Substitutions in a nanobody against beta-lactamase

The target was a bacterial beta-lactamase, with this sequence: MKKTFIALSLFTTLVHADLFNDGVKAYENGNYKEAMRLYEKAALQGNTNAQYNLGVMYANGKGVRQDFTKALKWFQIAADHRDASAQYNLGIMYENGRGVRQNKSQAKEFYGQACDNGLQLGCEAYKDLNEKGF

The starting nanobody, numbered sequentially rather than by an antibody scheme, was: EVQLVESGGGLVQPGGSLRLSCAASGGISEGKPMGWFRQAPGKEREFVAAILWAFDKKAYADSVKGRFTISADNSKNTAYLQMNSLKPEDTAVYYCAKHNNASGADWGQGTLVTVSS

Predicted structure:
Amino acid sequence: MKKTFIALSLFTTLVHADLFNDGVKAYENGNYKEAMRLYEKAALQGNTNAQYNLGVMYANGKGVRQDFTKALKWFQIAADHRDASAQYNLGIMYENGRGVRQNKSQAKEFYGQACDNGLQLGCEAYKDLNEKGF
Amino acid sequence: EVQLVESGGGLVQPGGSLRLSCAASGGISEGKPMGWFRQAPGKEREFVAAILWAFDKKAYADSVKGRFTISADNSKNTAYLQMNSLKPEDTAVYYCAKHNNASGADWGQGTLVTVSS
């Protein structure tokens, strides 16, 4: 019973990981709408990399019309799961007023989160805004 | 995990140019930052350049701005660092890196660049 349950759980995990990897393959082949479909399924199942990639696709208008509001939403979901790249991109969005009203103090906070979660780019951006008095 | 393989390092005279390549065996995801770091003998590893992907932004260390250019070719799963106007101070092992949440980054093995007469 325990061995059978563990094996089934591992198989289910591998199938869910394949959704994200299939999305990456579709993206690399230029199938952006299919990539979004696969990323959305993976993201709804909690795949943080898929949540992040949806944010990037909306921010850049890849496979969909550019939409900073939806990009912000997906980056926030990934950032809540401690995705340092998403936290950094939220920093960029608040610093420049993309999809939200510009707020450099809020940008500094997101850059600090990215830094704390291991993205050195976040540390440098935090330091820059801090030195500017934000 | 992605395997990253750097190439293009070598010996070059001051003022010369080199182009480094970083091939990714699992594809280059356009989602996560990817870039280059370097480590000179006896010094800490330092940031050189990165592609941020979102917003089509690139970042450079102040010491290389105007001389180095980062780019990528997604059809070849390869990132590039074009290094112009090289100085002896650019001598280092150059590492390709791609951010990931589990380990902080995936790293290549490095390629040596020596700028010397």

All structures and binding effects described here were computed, and none were measured.

S29H/K32R/G104Y came out stronger than the starting design in predicted binding. In CDR1, K32 had packed against target Y52 and formed a salt bridge with target D83. R32 kept both and added hydrogen bonds to target N49 and S85, as suits a guanidinium group with several donors. H29, like the serine, only grazed target N53, and Y104 in CDR3 brushed target G118, L119 and Q120. The arginine was the likeliest contributor, though it was not tested alone. This variant became the template.

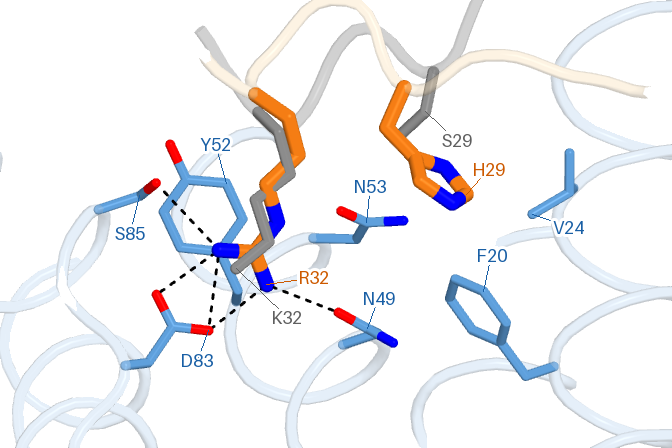
K32R and S29H near target N49, Y52, N53, D83 and S85, with old side chains gray, new ones orange and target residues blue. Dashes in these pictures mark polar contacts in a single prediction; some don't hold up in repeat predictions, and the text doesn't count them.

The bottom line on N101F/Y104R was that predicted binding was unaffected. In CDR3, N101 had rested on target D83 and made a backbone hydrogen bond with target A84. F101 lost that bond but spread its ring over target T48, H81 and D83, while R104 found no steady partner. Gains and losses may have cancelled, and the template stayed.

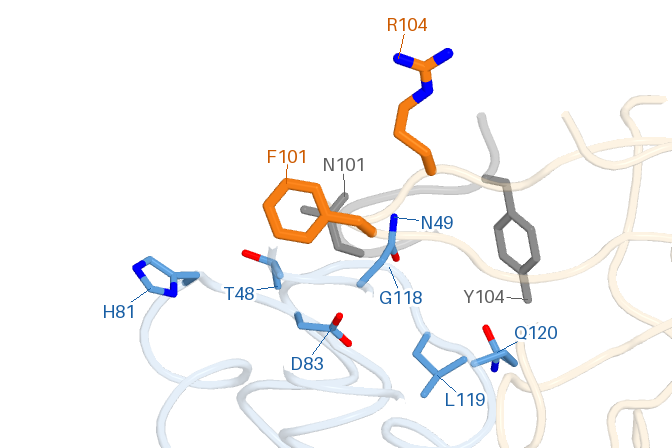
N101F and Y104R with target T48, H81, D83 and L119.

In the L52V variant, the binder's modelled hold on the target was essentially unchanged. This CDR2 position packed against target Y88 as either leucine or valine, so a smaller aliphatic side chain apparently sufficed. The template kept its leucine.

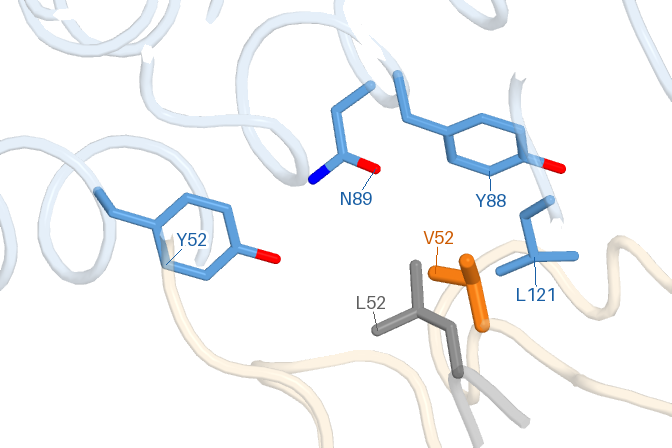
L52V with target Y52, Y88, N89 and L121.

When R32Y/N101F was introduced, the prediction was looser binding. Y32 still lay against target Y52 and hydrogen-bonded to target N49, but it lost the contacts with target S85 and, being neutral, the salt bridge to target D83. F101 packed against target T48 and H81. Since N101F had been tolerated alongside Y104R, I suspect the loss of the arginine mattered more.

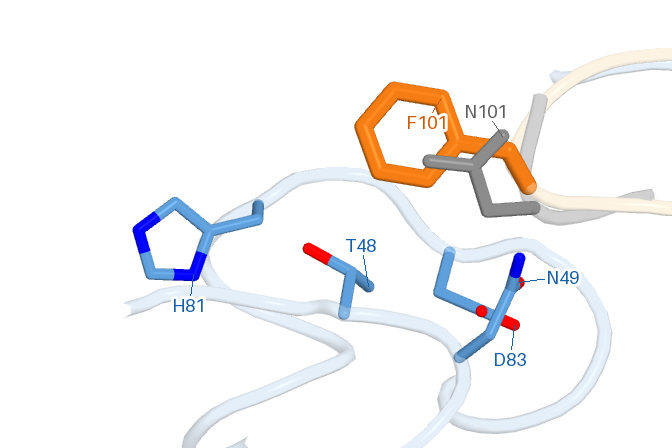
N101F with target T48, N49, H81 and D83.

Relative to the template, I28F/R32N/K57D greatly weakened the predicted association. The binder could not be placed with confidence, so there were no new contacts to interpret. Previously, I28 in CDR1 had only skimmed target E28, R32 had held its polar network, and K57 in CDR2 had leaned on target Y88. Removing two positive charges and adding a negative one may have suited this surface poorly, but the substitutions could not be separated.

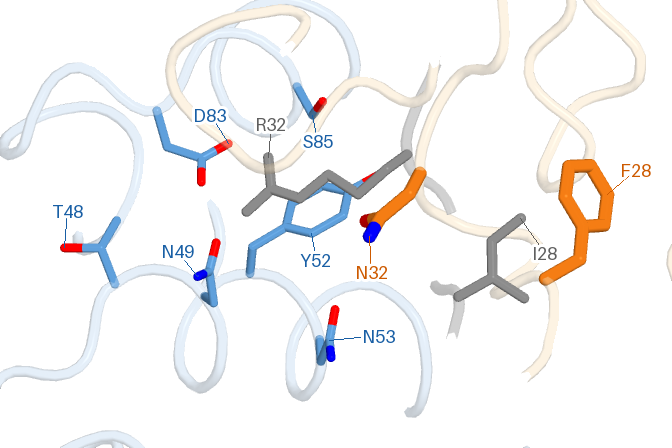
R32N and I28F with target N49, Y52, N53, D83 and S85.

Y104G was worth a look because it improved predicted binding. It restored the original glycine, which made no steady contact, in place of a tyrosine that had only brushed the target. Elsewhere, binder H99 regained its hydrogen bond to target S85 and packed against target A84, and binder K57 reached target I92, although binder N101 lost its backbone bond. Glycine may have let CDR3 settle more favorably. This became the template, and it implied that the earlier gain had come from S29H, K32R or both.

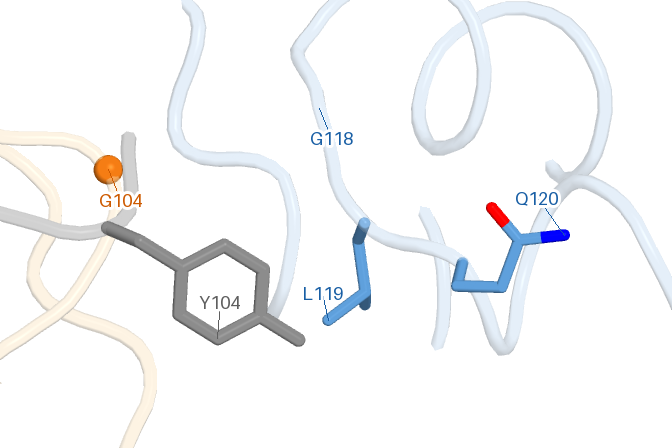
Y104G beside target G118, L119 and Q120.

Against that template, E30S/F55W was predicted to be stronger. In CDR2, F55 had packed against target I92 and R98. W55 kept these, added target M93 and hydrogen-bonded to target N89. An indole offers both a broad nonpolar face and an NH donor, a good match for a greasy patch with a polar edge. In CDR1, S30 preserved the glutamate's hydrogen bond to target Y27 while giving up a salt bridge to target K62. The contacts pointed toward the tryptophan, without isolating it, and both substitutions were carried forward.

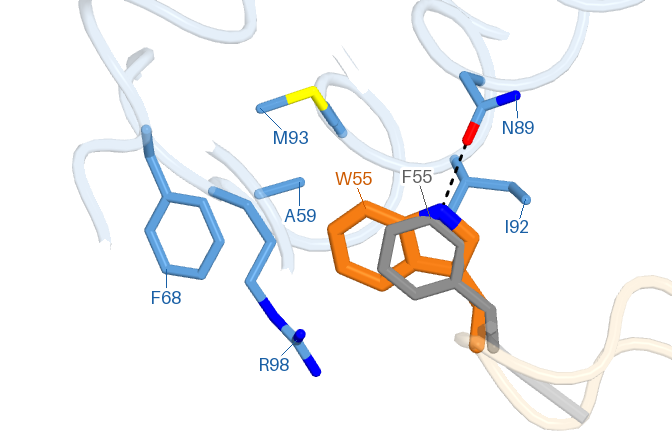
F55W among target N89, I92, M93 and R98.

For S30Y/P33G/L52V, the bottom line was much poorer predicted binding. Y30 traded the hydrogen bond to target Y27 for packing. P33 in CDR1 had sat against target L119 and L121, whereas G33 made no steady contact. V52 still met target Y88 and also reached target L121. As L52V had been harmless in an earlier template, the CDR1 changes were the likelier cause. Replacing proline with glycine removed a nonpolar contact and probably loosened the loop beside R32.

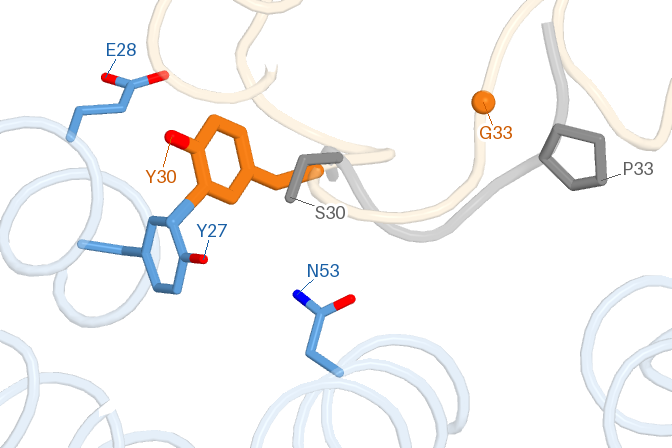
S30Y and P33G with target Y27, E28 and N53, the old binder laid onto the new pose.

In the W55Y/A59S variant, the computed hold on the target was far weaker. Y55 retained only the packing against target I92, losing target M93 and R98 and the hydrogen bond to target N89. At binder position 59 in CDR2, serine touched target E124 just as alanine had. The visible damage was therefore at 55, where a phenol apparently could not reproduce the shape and donor position of an indole.

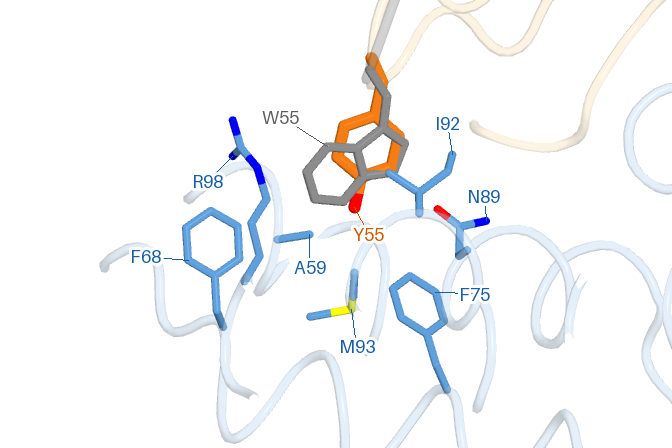
W55Y with target N89, I92, M93 and R98.

Introducing I28N/R32N gave much looser binding in the prediction. N28 packed against target F20, where the isoleucine had grazed target V24 and E28. N32 kept a hydrogen bond to target S85 but lost target N49, Y52 and the salt bridge to D83. Binder N101 picked up a hydrogen bond to target D83, evidently too little to compensate. A short, neutral amide seemed unable to span the site that arginine had filled.

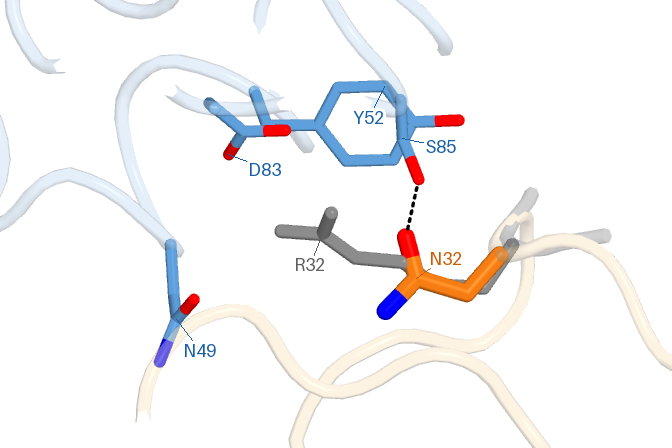
R32N with target N49, Y52, D83 and S85.

Compared with the template, P33Y/L52W/W55M sharply weakened the modelled association. W52 reached beyond target Y88 to S85, N89, L119 and L121, and took over the hydrogen bond to target N89. M55 still packed against target I92 and M93 but left target R98, and Y33 held target L119 but not L121. The pose shifted, breaking the hydrogen bonds from binder G31 to target Y52 and from binder H99 to target S85. The added bulk probably displaced the binder, so extra contacts at one position bought nothing overall.

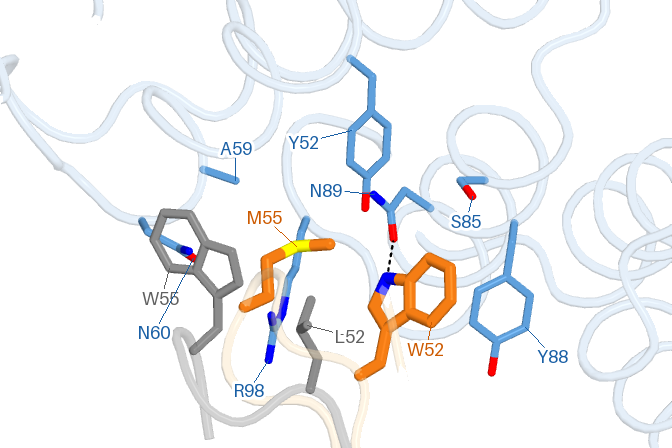
W55M and L52W with target S85, Y88, N89 and R98, the old binder laid onto the new pose.

S30R/W55D deserved a look because it severely impaired predicted binding. R30 lay against target Y27 without the serine's hydrogen bond. D55 made only glancing contact with target N89, I92 and R98, and binder K57 came away from target Y88. One might have expected aspartate to pair with target R98, but no salt bridge formed. A small charged group was probably a poor cover for the nonpolar surface of target I92 and M93.

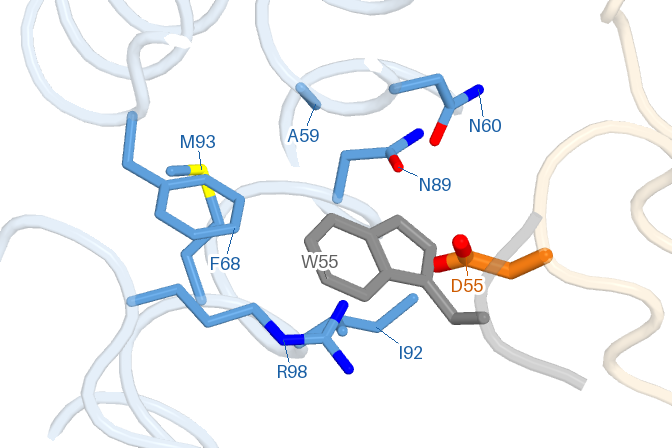
W55D with target N89, I92, M93 and R98.

L52T, set against the template, was weaker in predicted binding. Threonine still touched target Y88, but binder K57 lost its packing on that ring, and a new salt bridge from binder D62 to target K127 did not make up the difference. Threonine is close in shape to the valine tolerated earlier, which suggested that polarity, more than size, was the trouble.

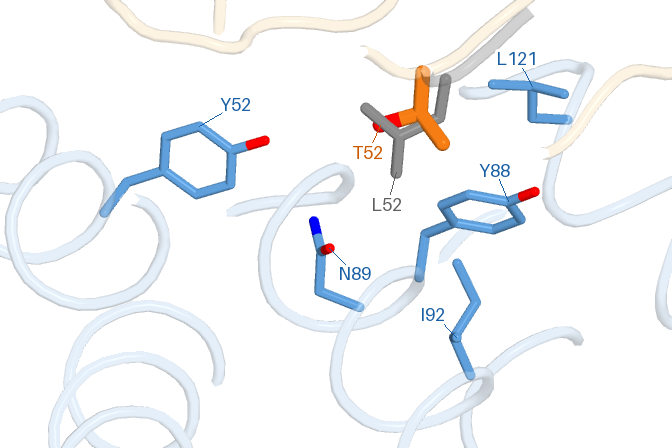
L52T with target Y88, N89, I92 and L121.

The upshot of I51T was no real change in expected binding. This CDR2 residue was only marginally in contact with target L121, before and after. The same hydroxyl that was costly one position along seemed to matter little at the fringe of the interface. The template kept I51.

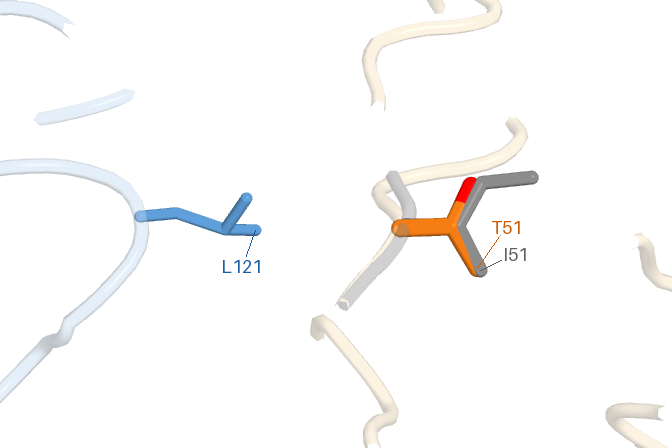
I51T beside target L121.

In the G27T/A59P variant, the binder's predicted grip was much weaker. T27 in CDR1 packed against target E28, which the glycine had only skimmed, but P59 lost the alanine's contact with target E124. The pose moved, separating binder P33 from target L119, K57 from target Y88 and framework F47 from target Q120, while other contacts formed nearby. Both substitutions restrict the backbone, and proline also removes an amide hydrogen, so either could have disturbed the fit.

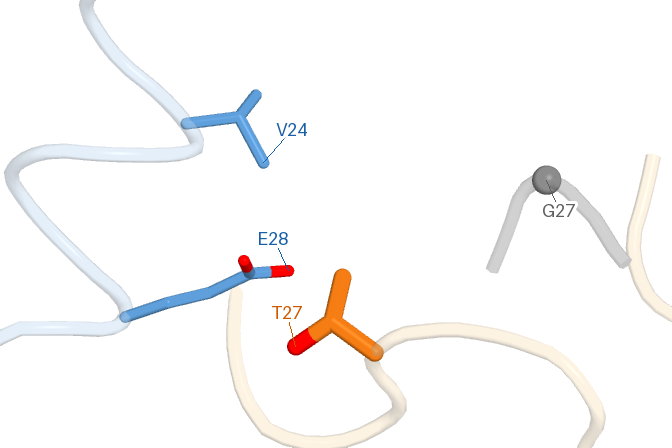
G27T with target V24 and E28, the old binder laid onto the new pose.

With R32F/P33Y/L52H introduced, the models showed far looser binding. F32 touched only target V56, abandoning the whole arginine network. Y33 retained target L119 and L121, and H52 retained target Y88, but the hydrogen bonds from binder G31 to target Y52 and from binder H99 to target S85 disappeared. Every variant that replaced R32 had fared worse, always with other substitutions present, which was consistent with a need for a long, positively charged donor there.

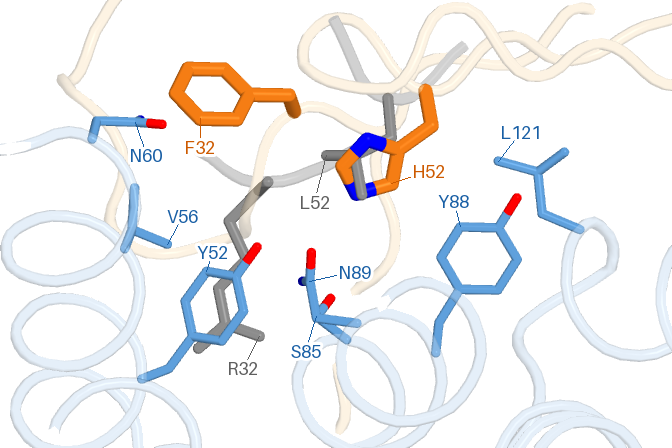
R32F and L52H with target Y52, V56, S85 and Y88.

Relative to the template, G27K/S30A/G31S did not appreciably alter the predicted association. K27 reached target N21, and A30 exchanged the hydrogen bond to target Y27 for packing against target N53. S31 kept the glycine's hydrogen bond to target Y52, which needed only the backbone, while binder R32 lost some packing on target S85. This stretch of CDR1 seemed fairly forgiving, and the bond to target Y27 looked replaceable. The template was retained.

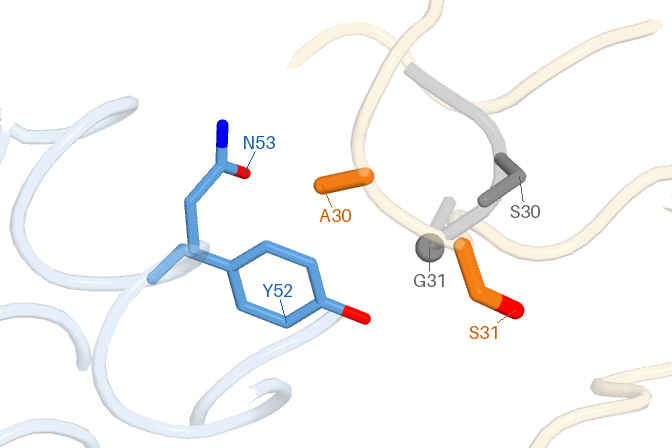
S30A and G31S with target Y52 and N53, the old binder laid onto the new pose.

The best design overall carried S29H/E30S/K32R/F55W, with G104 back as it began. It had a confidently modelled interface and was predicted to bind far better than the starting nanobody. Its sequence was: EVQLVESGGGLVQPGGSLRLSCAASGGIHSGRPMGWFRQAPGKEREFVAAILWAWDKKAYADSVKGRFTISADNSKNTAYLQMNSLKPEDTAVYYCAKHNNASGADWGQGTLVTVSS

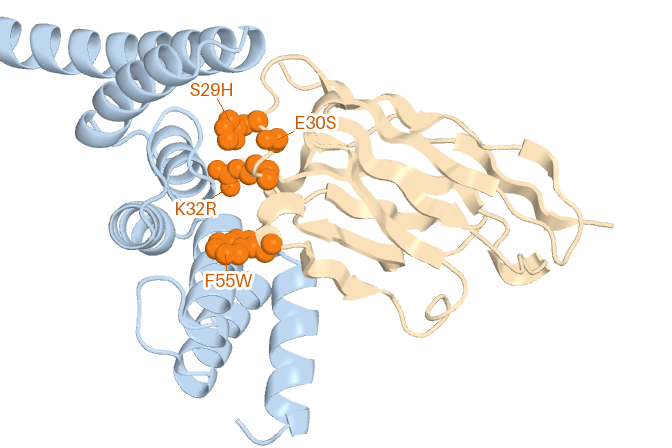
The final complex, with the target pale blue, the binder pale orange and the side chains that differ from the start as orange spheres.

The predictions favored a binder built around positions 32 and 55, although both were only ever changed alongside others. At 32 they favored arginine, pairing with target D83, hydrogen-bonding to target N49 and S85, and lying against target Y52. At 55 they favored tryptophan, covering target I92, M93 and R98 while bonding to target N89. Support came from proline at 33 against target L119 and L121, a modest aliphatic residue at 52 against target Y88, and K57, which packed against target Y88 and I92 and paired with target E95. The G31 backbone at target Y52, H99 at target S85 and A59 at target E124 completed the core.

The models argued against threonine at 52 and tyrosine at 104, where glycine did better. They also disfavored combinations that removed R32, W55 or P33, put large rings at both 33 and 52, or brought in threonine at 27 with proline at 59. Position 51, and modest changes at 30 and 31, appeared to offer the most freedom.